# Nanobody substitutions against nitrogen regulatory protein P-II

A histidine on a helix, beside a strand rich in hydrophobic residues, marks this site on nitrogen regulatory protein P-II from Alphaproteobacteria. The binder is a 123-residue nanobody. All structures and changes in binding described here are computed, not measured.

Target sequence: MIPDLHDKLRLELIIESPALRRAEDILSEANVHGWTVLPAISGFDGRRRWSRGTDISTATDMVVLICVGDENILLPLLSKLHTLLKRHIGVLDIMKVQVLRDAEF

Starting nanobody: QVQLVETGGGLVQAGGSLRLSCVASGGTISDYFVGWFRQAPGKERDFVAGILVKNGDTYYQDSVKGRFTISRDNAKNTVYLQMNSLKPEDTAVYYCKAFRLQVKPGGKADDVWGRGTLVTVSS

The two are predicted to dock like this:
Amino acid sequence: MIPDLHDKLRLELIIESPALRRAEDILSEANVHGWTVLPAISGFDGRRRWSRGTDISTATDMVVLICVGDENILLPLLSKLHTLLKRHIGVLDIMKVQVLRDAEF
Amino acid sequence: QVQLVETGGGLVQAGGSLRLSCVASGGTISDYFVGWFRQAPGKERDFVAGILVKNGDTYYQDSVKGRFTISRDNAKNTVYLQMNSLKPEDTAVYYCKAFRLQVKPGGKADDVWGRGTLVTVSS
């Protein structure tokens, strides 16, 4: 028996750690029930490589916030989350996904 | 710098149709997410529909699915919103917004709003 697949939106926000609390507040205020935050270990910004904890005076750790949920709830948040990118380095991307549960995302 | 102008708003009877256009100038929108938002009097600006211009993926709020269609014409640097089966609750000022979802580290995100176009749906 093939389980039912449910269409959802996957939202991924890579952003400087000082902006994380505001991003989480945006999700919470919209009654998003779940997300996961991952630390970024290293990256390349088109000019130089960076690594978590290597800059003594100016380093900003990057985090990745991942949220899967209903398009109806997440799409209105794109503009609000994008506002964080005006003041912080980061990437906001979205993709359509299918999940095996119509879970409380 | 990208600038957006909305056209196509007006008065229409319930059940009717309108097509809104978001015409971009001063740069291409091929790397942008373009969204339509609407604001009814006394309410916050709500997302309606959006498109990732580069690949054509479209996104809709549930309340407009099946009635509204967002599309693009890359040669004209334009995004359209076809609004069918209009209801009085669709009455609002409609704004288009273009913004980059992926911004290089060290760069700044940019966004731009159009000035808005009024859609009035009479019963």
């Amino acid at each position: 028996m093939i389980p039912d697949l449910h269409d959802k939106l996957r939202l991924e926000l890579i952003i400087e750690s000082p902006a994380l609390r505001r991003a989480e507040d945006i999700l919470s205020e919209a009654n998003v029930h779940g997300w996961t935050v991952l630390p970024a270990i290293s990256g390349f910004d088109g000019r130089r490589r960076w690594s978590r904890g290597t800059d003594i005076s100016t380093a900003t750790d990057m985090v990745v916030l991942i949220c899967v949920g209903d398009e109806n709830i997440l799409l209105p948040l794109l503009s609000k989350l994008h506002t964080l990118l005006k003041r912080h380095i980061g990437v906001l991307d979205i993709m359509k996904v299918q999940v095996l549960r119509d879970a409380e995302f | 710098q990208v600038q957006l102008v909305e056209t196509g708003g007006g008065l229409v009877q319930a059940g009717g149709s309108l097509r809104l256009s978001c015409v971009a100038s001063g740069g291409t929108i091929s790397d942008y997410f373009v969204g339509w938002f609407r604001q009814a009097p006394g309410k916050e600006r709500d997302f309606v529909a959006g498109i990732l211009v580069k690949n054509g993926d479209t996104y809709y709020q549930d309340s407009v699915k099946g009635r509204f269609t967002i599309s693009r014409d890359n040669a004209k640097n334009t995004v359209y919103l076809q609004m069918n089966s209009l209801k009085p609750e669709d009455t609002a000022v409609y704004y288009c917004k273009a913004f980059r979802l992926q911004v290089k580290p060290g760069g700044k995100a940019d966004d731009v709003w159009g000035r808005g176009t009024l859609v009035t749906v009479s019963s």

Numbering is sequential along each chain and follows no antibody scheme. At the start, the binder's CDR3 surrounds that histidine, target His82, and pairs with the backbone of target Leu92, while CDR1 and CDR2 cover target Leu75, Leu78 and Ile94. Each trial modifies the best design so far, called the incumbent.

Trial 1. Versus the incumbent, Phe99 to Thr with Gly106 to Met, both in CDR3, is predicted to bind worse. Phe99 rests against target Leu78 and His82, whereas Gly106 only grazes target Ile89. The variant has no reliable pose, so its contacts are unknown, and neither substitution can be singled out.

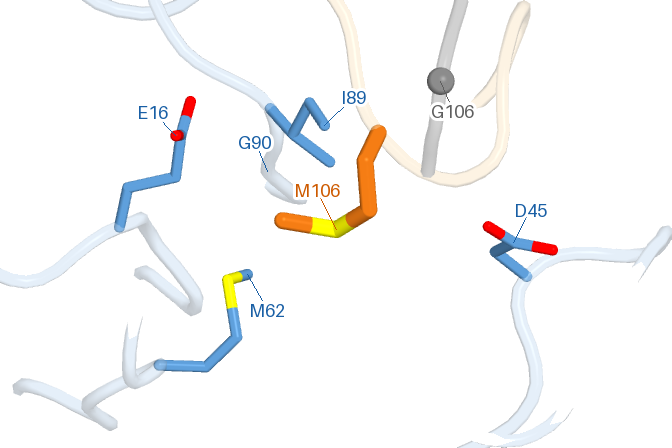
Gly106 to Met, overlaid on the incumbent's pose near target Asp45 and Ile89, with the old side chain gray, the new one orange and target residues blue. These views use one predicted model apiece and draw its polar contacts as dashes; the text counts only contacts that most of the models share.

Trial 2. Carrying Leu52 to Lys in CDR2 and Lys108 to Ser in CDR3, the binder is expected to attach far more firmly. Leu52 has no lasting contact, but Lys52 forms a salt bridge with target Asp93 and a hydrogen bond to the backbone of target Ile94. Ser108 gives up faint contacts with target Leu85 and Lys86. Elsewhere, binder Lys65 pairs with target Glu71 and binder Val103 meets target Leu85, while binder Ala109 loses its contact with target His82 and its backbone bond to Leu85. The charge pair at the strand is a plausible source of the gain, though neither substitution is tested alone. Both are carried forward.

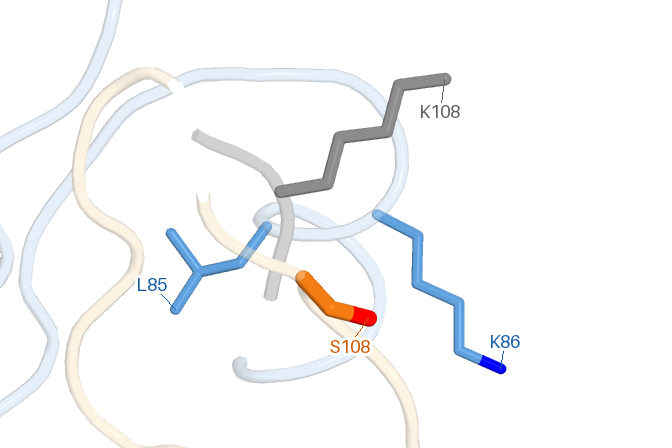
Lys108 to Ser, beside target Leu85 and Lys86.

Trial 3. The Phe33 to Ile variant should bind far less tightly than the incumbent. The CDR1 ring spans target Leu78 and Ile94, bridging helix and strand. Isoleucine is hydrophobic too but may be too short for that gap; the model cannot place this variant with confidence.

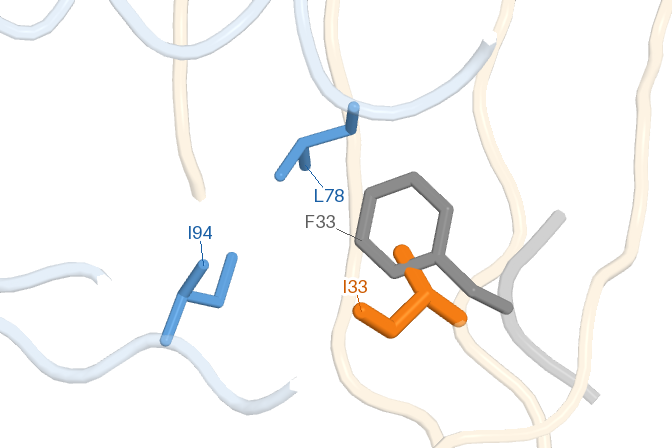
Phe33 to Ile, with target Leu78 and Ile94.

Trial 4. With Pro105 to Asn in place, the binder roughly matches the incumbent in predicted binding. This CDR3 proline lies against target Asp45, and asparagine keeps that contact while also reaching target Ile89. The extra contact brings no evident benefit, and Pro105 stays.

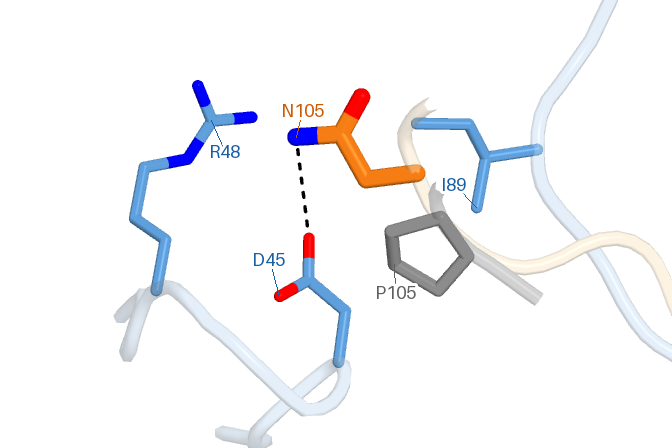
Pro105 to Asn, near target Asp45, Arg48 and Ile89.

Trial 5. Phe99 to Asn with Asp110 to Gly, both in CDR3, appears to impair modelled binding severely. A small polar amide may cover target Leu78 and His82 poorly compared with the ring. Asp110 hardly meets target His82, but glycine could loosen the loop. No dependable pose emerges to support either explanation.

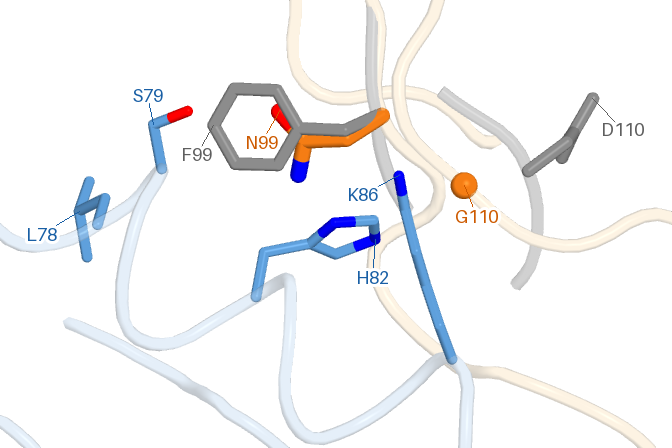
Phe99 to Asn and Asp110 to Gly, overlaid on the incumbent's pose near target Leu78, Ser79, His82 and Lys86.

Trial 6. Versus the incumbent, Tyr59 to Asn with Phe99 to Trp is predicted to bind far worse. Tyr59 in CDR2 lies across target Leu9, Leu75, Ile94 and Lys96, a surface that asparagine is probably too small to cover. Tryptophan might also crowd the target helix. The variant's placement is uncertain, and the two effects cannot be separated.

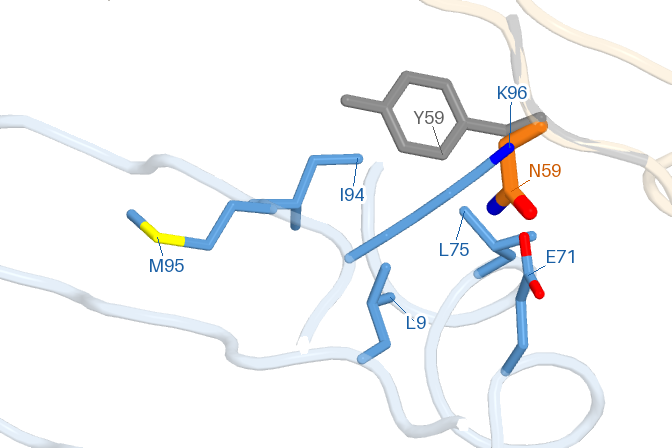
Tyr59 to Asn, overlaid on the incumbent's pose among target Leu9, Leu75, Ile94 and Lys96.

Trial 7. Carrying Asp111 to Pro, the binder is expected to attach far less firmly. This CDR3 aspartate sits against target His82 and forms a salt bridge with target Lys86. Proline removes the charge and constrains the backbone. Either could matter, and there is no trustworthy pose to distinguish them.

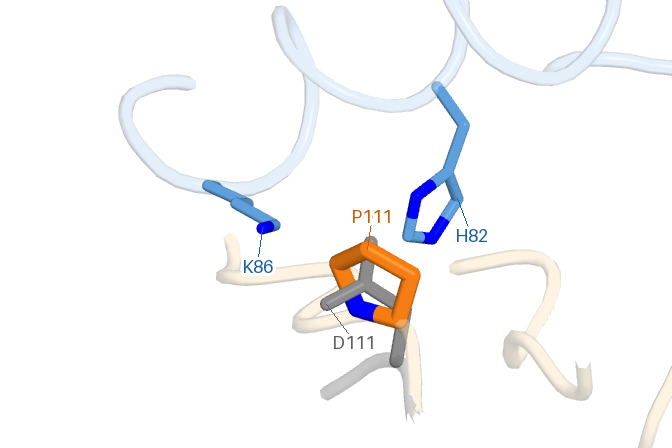
Asp111 to Pro, overlaid on the incumbent's pose beside target His82 and Lys86.

Trial 8. The variant combining Phe33 to Ile and Asp111 to Gln should bind far less tightly than the incumbent. Its contacts are unresolved, but it lacks both the ring over target Leu78 and Ile94 and the charge facing target Lys86. Ile33 alone is already very damaging, so this says little about glutamine.

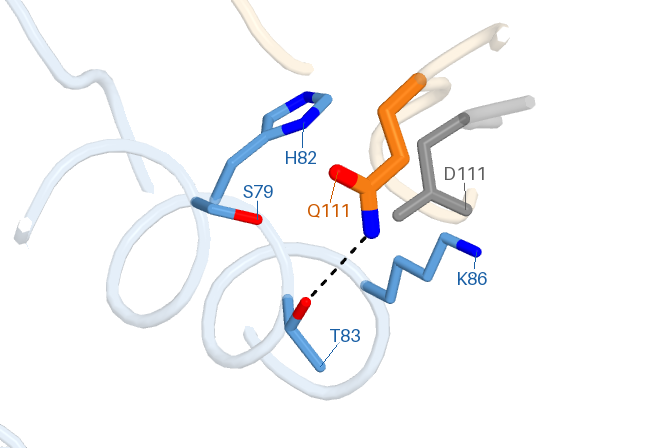
Asp111 to Gln, near target Ser79, His82, Thr83 and Lys86.

Trial 9. With Val103 to Ser in place, the binder is predicted to outperform the incumbent. This CDR3 valine leans on target Leu85 and shares a backbone hydrogen bond with target Gly90. Serine keeps that bond, touches target Ile89 and adds hydrogen bonds to the target backbone at Leu85, His88 and Gly90. A small hydroxyl seems to suit this turn, whose polar backbone groups a valine side chain cannot satisfy. Binder Ala109 also regains its bond to target Leu85, while binder Pro105 leaves target Asp45. Ser103 is carried forward.

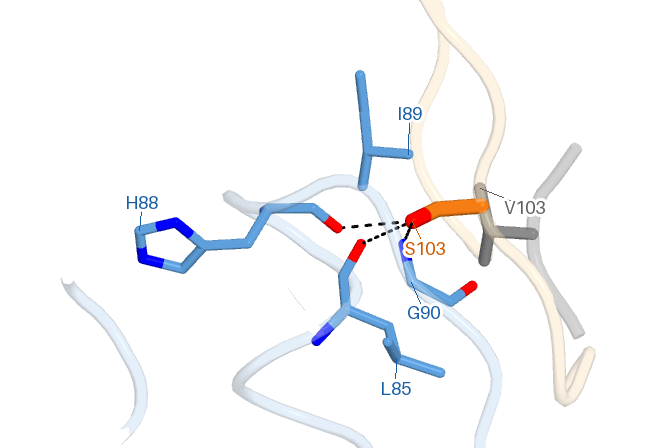
Val103 to Ser, with target Leu85, His88, Ile89 and Gly90.

Trial 10. Thr58 to Gln with Tyr59 to Met, both in CDR2, appears to weaken computed binding greatly. Position 58 keeps its backbone hydrogen bond to target Lys96. Met59 still reaches target Leu9, Leu75 and Ile94, but loses tyrosine's packing against Lys96 and its hydrogen bond to the Ile94 backbone. Binder Leu101 also stops packing against target Leu92. The contacts point toward the missing tyrosine, although the trial does not isolate it.

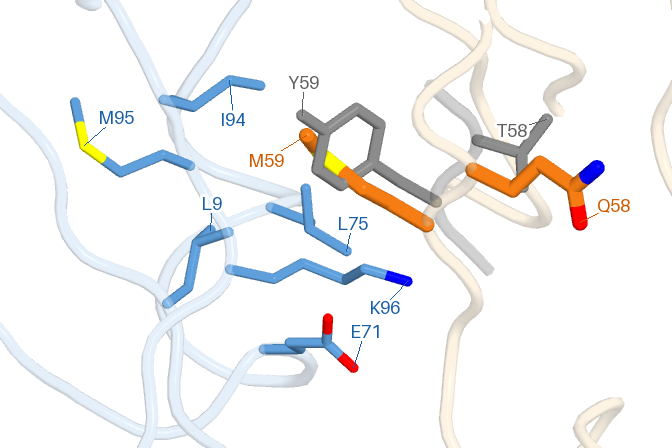
Thr58 to Gln and Tyr59 to Met, near target Leu9, Leu75, Ile94 and Lys96.

Trial 11. Versus the incumbent, Phe99 to Met is predicted to bind better. Methionine keeps the contact with target His82 and trades target Leu78 for Ser79. Its flexible, nonpolar chain may follow the helix surface more closely than a rigid ring does. Met99 is carried forward.

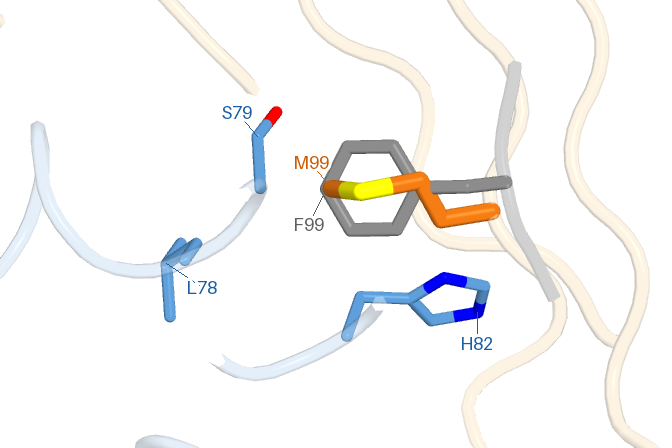
Phe99 to Met, beside target Leu78, Ser79 and His82.

Trial 12. Carrying Asp110 to Gly, the binder is expected to attach less firmly. Both residues merely brush target His82, and binder Ser103 gains a contact with target Leu85. The contacts do not explain the loss; a more flexible CDR3 is one possibility.

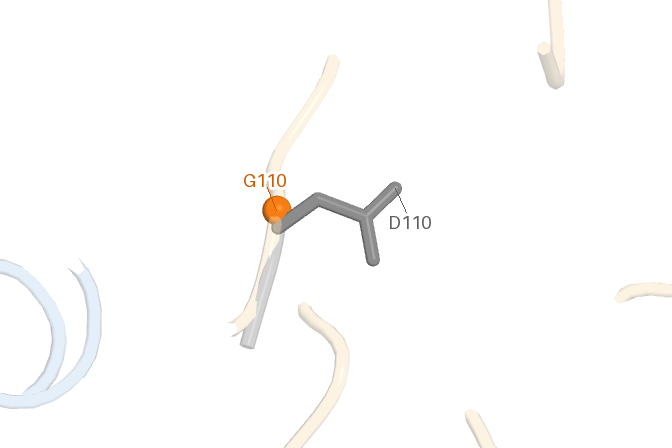
Asp110 to Gly, with no target residue close enough to draw.

Trial 13. The Ser103 to Val variant should bind less tightly than the incumbent. Valine keeps the backbone pairing with target Gly90 and rests on target Leu85, but forfeits the hydroxyl's bonds to target His88 and Gly90. Binder Pro105 returns to target Asp45, and binder Asp111 loses packing against target Lys86. The reversal agrees with trial 9, and Ser103 stays.

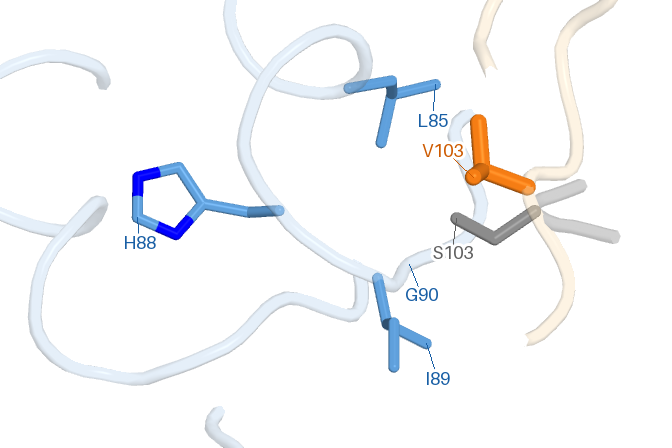
Ser103 to Val, with target Leu85, His88, Ile89 and Gly90.

Trial 14. With Ala109 to Trp in place, the binder is predicted to fall far short of the incumbent. This CDR3 alanine nestles against target Leu85, close enough for their backbones to hydrogen bond. An indole probably has no room there, although the variant yields no convincing pose.

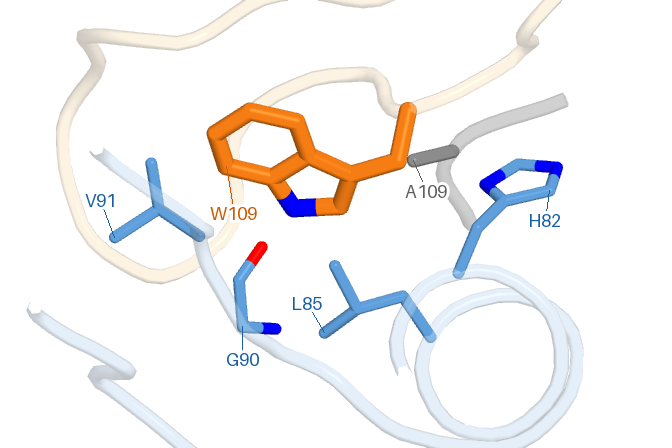
Ala109 to Trp, near target His82, Leu85, Gly90 and Val91.

Trial 15. Pro105 to Ile with Asp110 to Pro appears to impair modelled binding sharply. In the incumbent, Pro105 contacts target Gly46 and Asp110 skims target His82. Removing one proline and adding another may reshape CDR3, but the new contacts are uncertain and neither change is isolated.

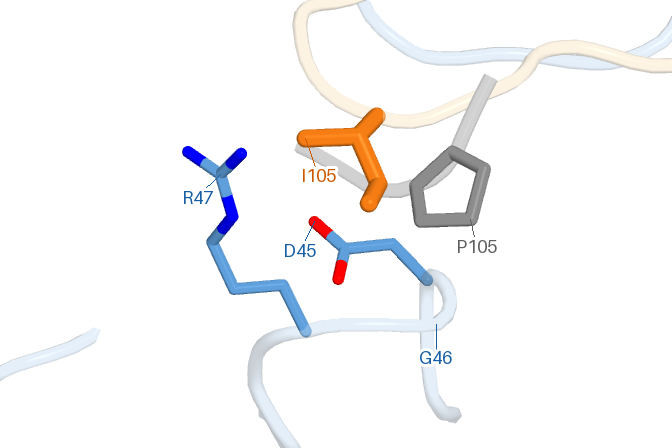
Pro105 to Ile, overlaid on the incumbent's pose beside target Asp45, Gly46 and Arg47.

Trial 16. Versus the incumbent, Gly106 to Ala is predicted to bind far worse. Glycine's marginal contact with target Arg47 does not account for this, and the variant cannot be placed reliably. The loop may need a backbone shape or a tight clearance that only glycine allows, which would also fit trial 1.

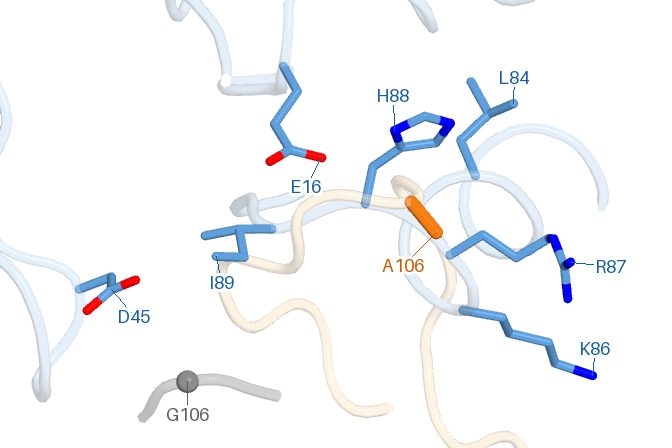
Gly106 to Ala, overlaid on the incumbent's pose near target Asp45, Arg87, His88 and Ile89.

Trial 17. Carrying Phe33 to Ile, now alongside Ser103 and Met99, the binder is expected to attach far less firmly. Isoleucine holds target Ile94 but no longer reaches target Leu78, supporting the idea that it is too short. Binder Leu101 and Asp111 also lose packing against target Leu92 and Lys86, respectively.

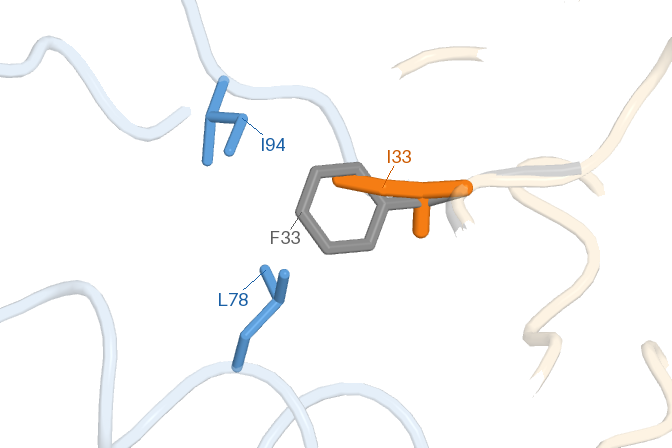
Phe33 to Ile, beside target Leu78 and Ile94.

The best design is the incumbent from trial 11, which combines Leu52 to Lys, Phe99 to Met, Val103 to Ser and Lys108 to Ser. It is predicted to bind far better than the start, and its interface is modelled with confidence.

Final nanobody: QVQLVETGGGLVQAGGSLRLSCVASGGTISDYFVGWFRQAPGKERDFVAGIKVKNGDTYYQDSVKGRFTISRDNAKNTVYLQMNSLKPEDTAVYYCKAMRLQSKPGGSADDVWGRGTLVTVSS

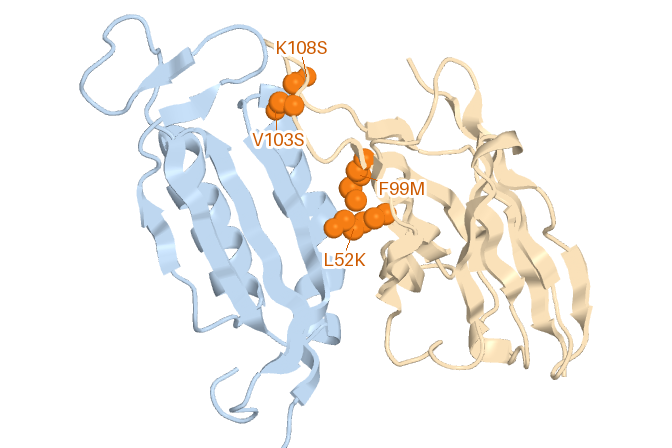
The whole final complex, with the target pale blue, the binder pale orange and side chains that differ from the start as orange spheres.

Across the target's hydrophobic helix and strand surface, the predictions favor aromatic binder residues: Phe33 to span target Leu78 and Ile94, and probably Tyr59 for broad packing plus a hydrogen bond. Around them, the favored design matches charges, with binder Lys52, Lys65 and Asp111 facing target Asp93, Glu71 and Lys86, respectively.

In CDR3, the predictions favor flexible, nonpolar Met99 against target His82, a small hydroxyl at 103 for the target backbone at His88 and Gly90, and compact Ala109 beside target Leu85, with binder Leu101 keeping its backbone pairing to target Leu92. Binder position 105 tolerates asparagine. The changes to avoid are a shorter side chain at 33, bulk at 109, proline at 111, and replacement of Gly106 or Asp110, which seem to matter despite making little contact with the target.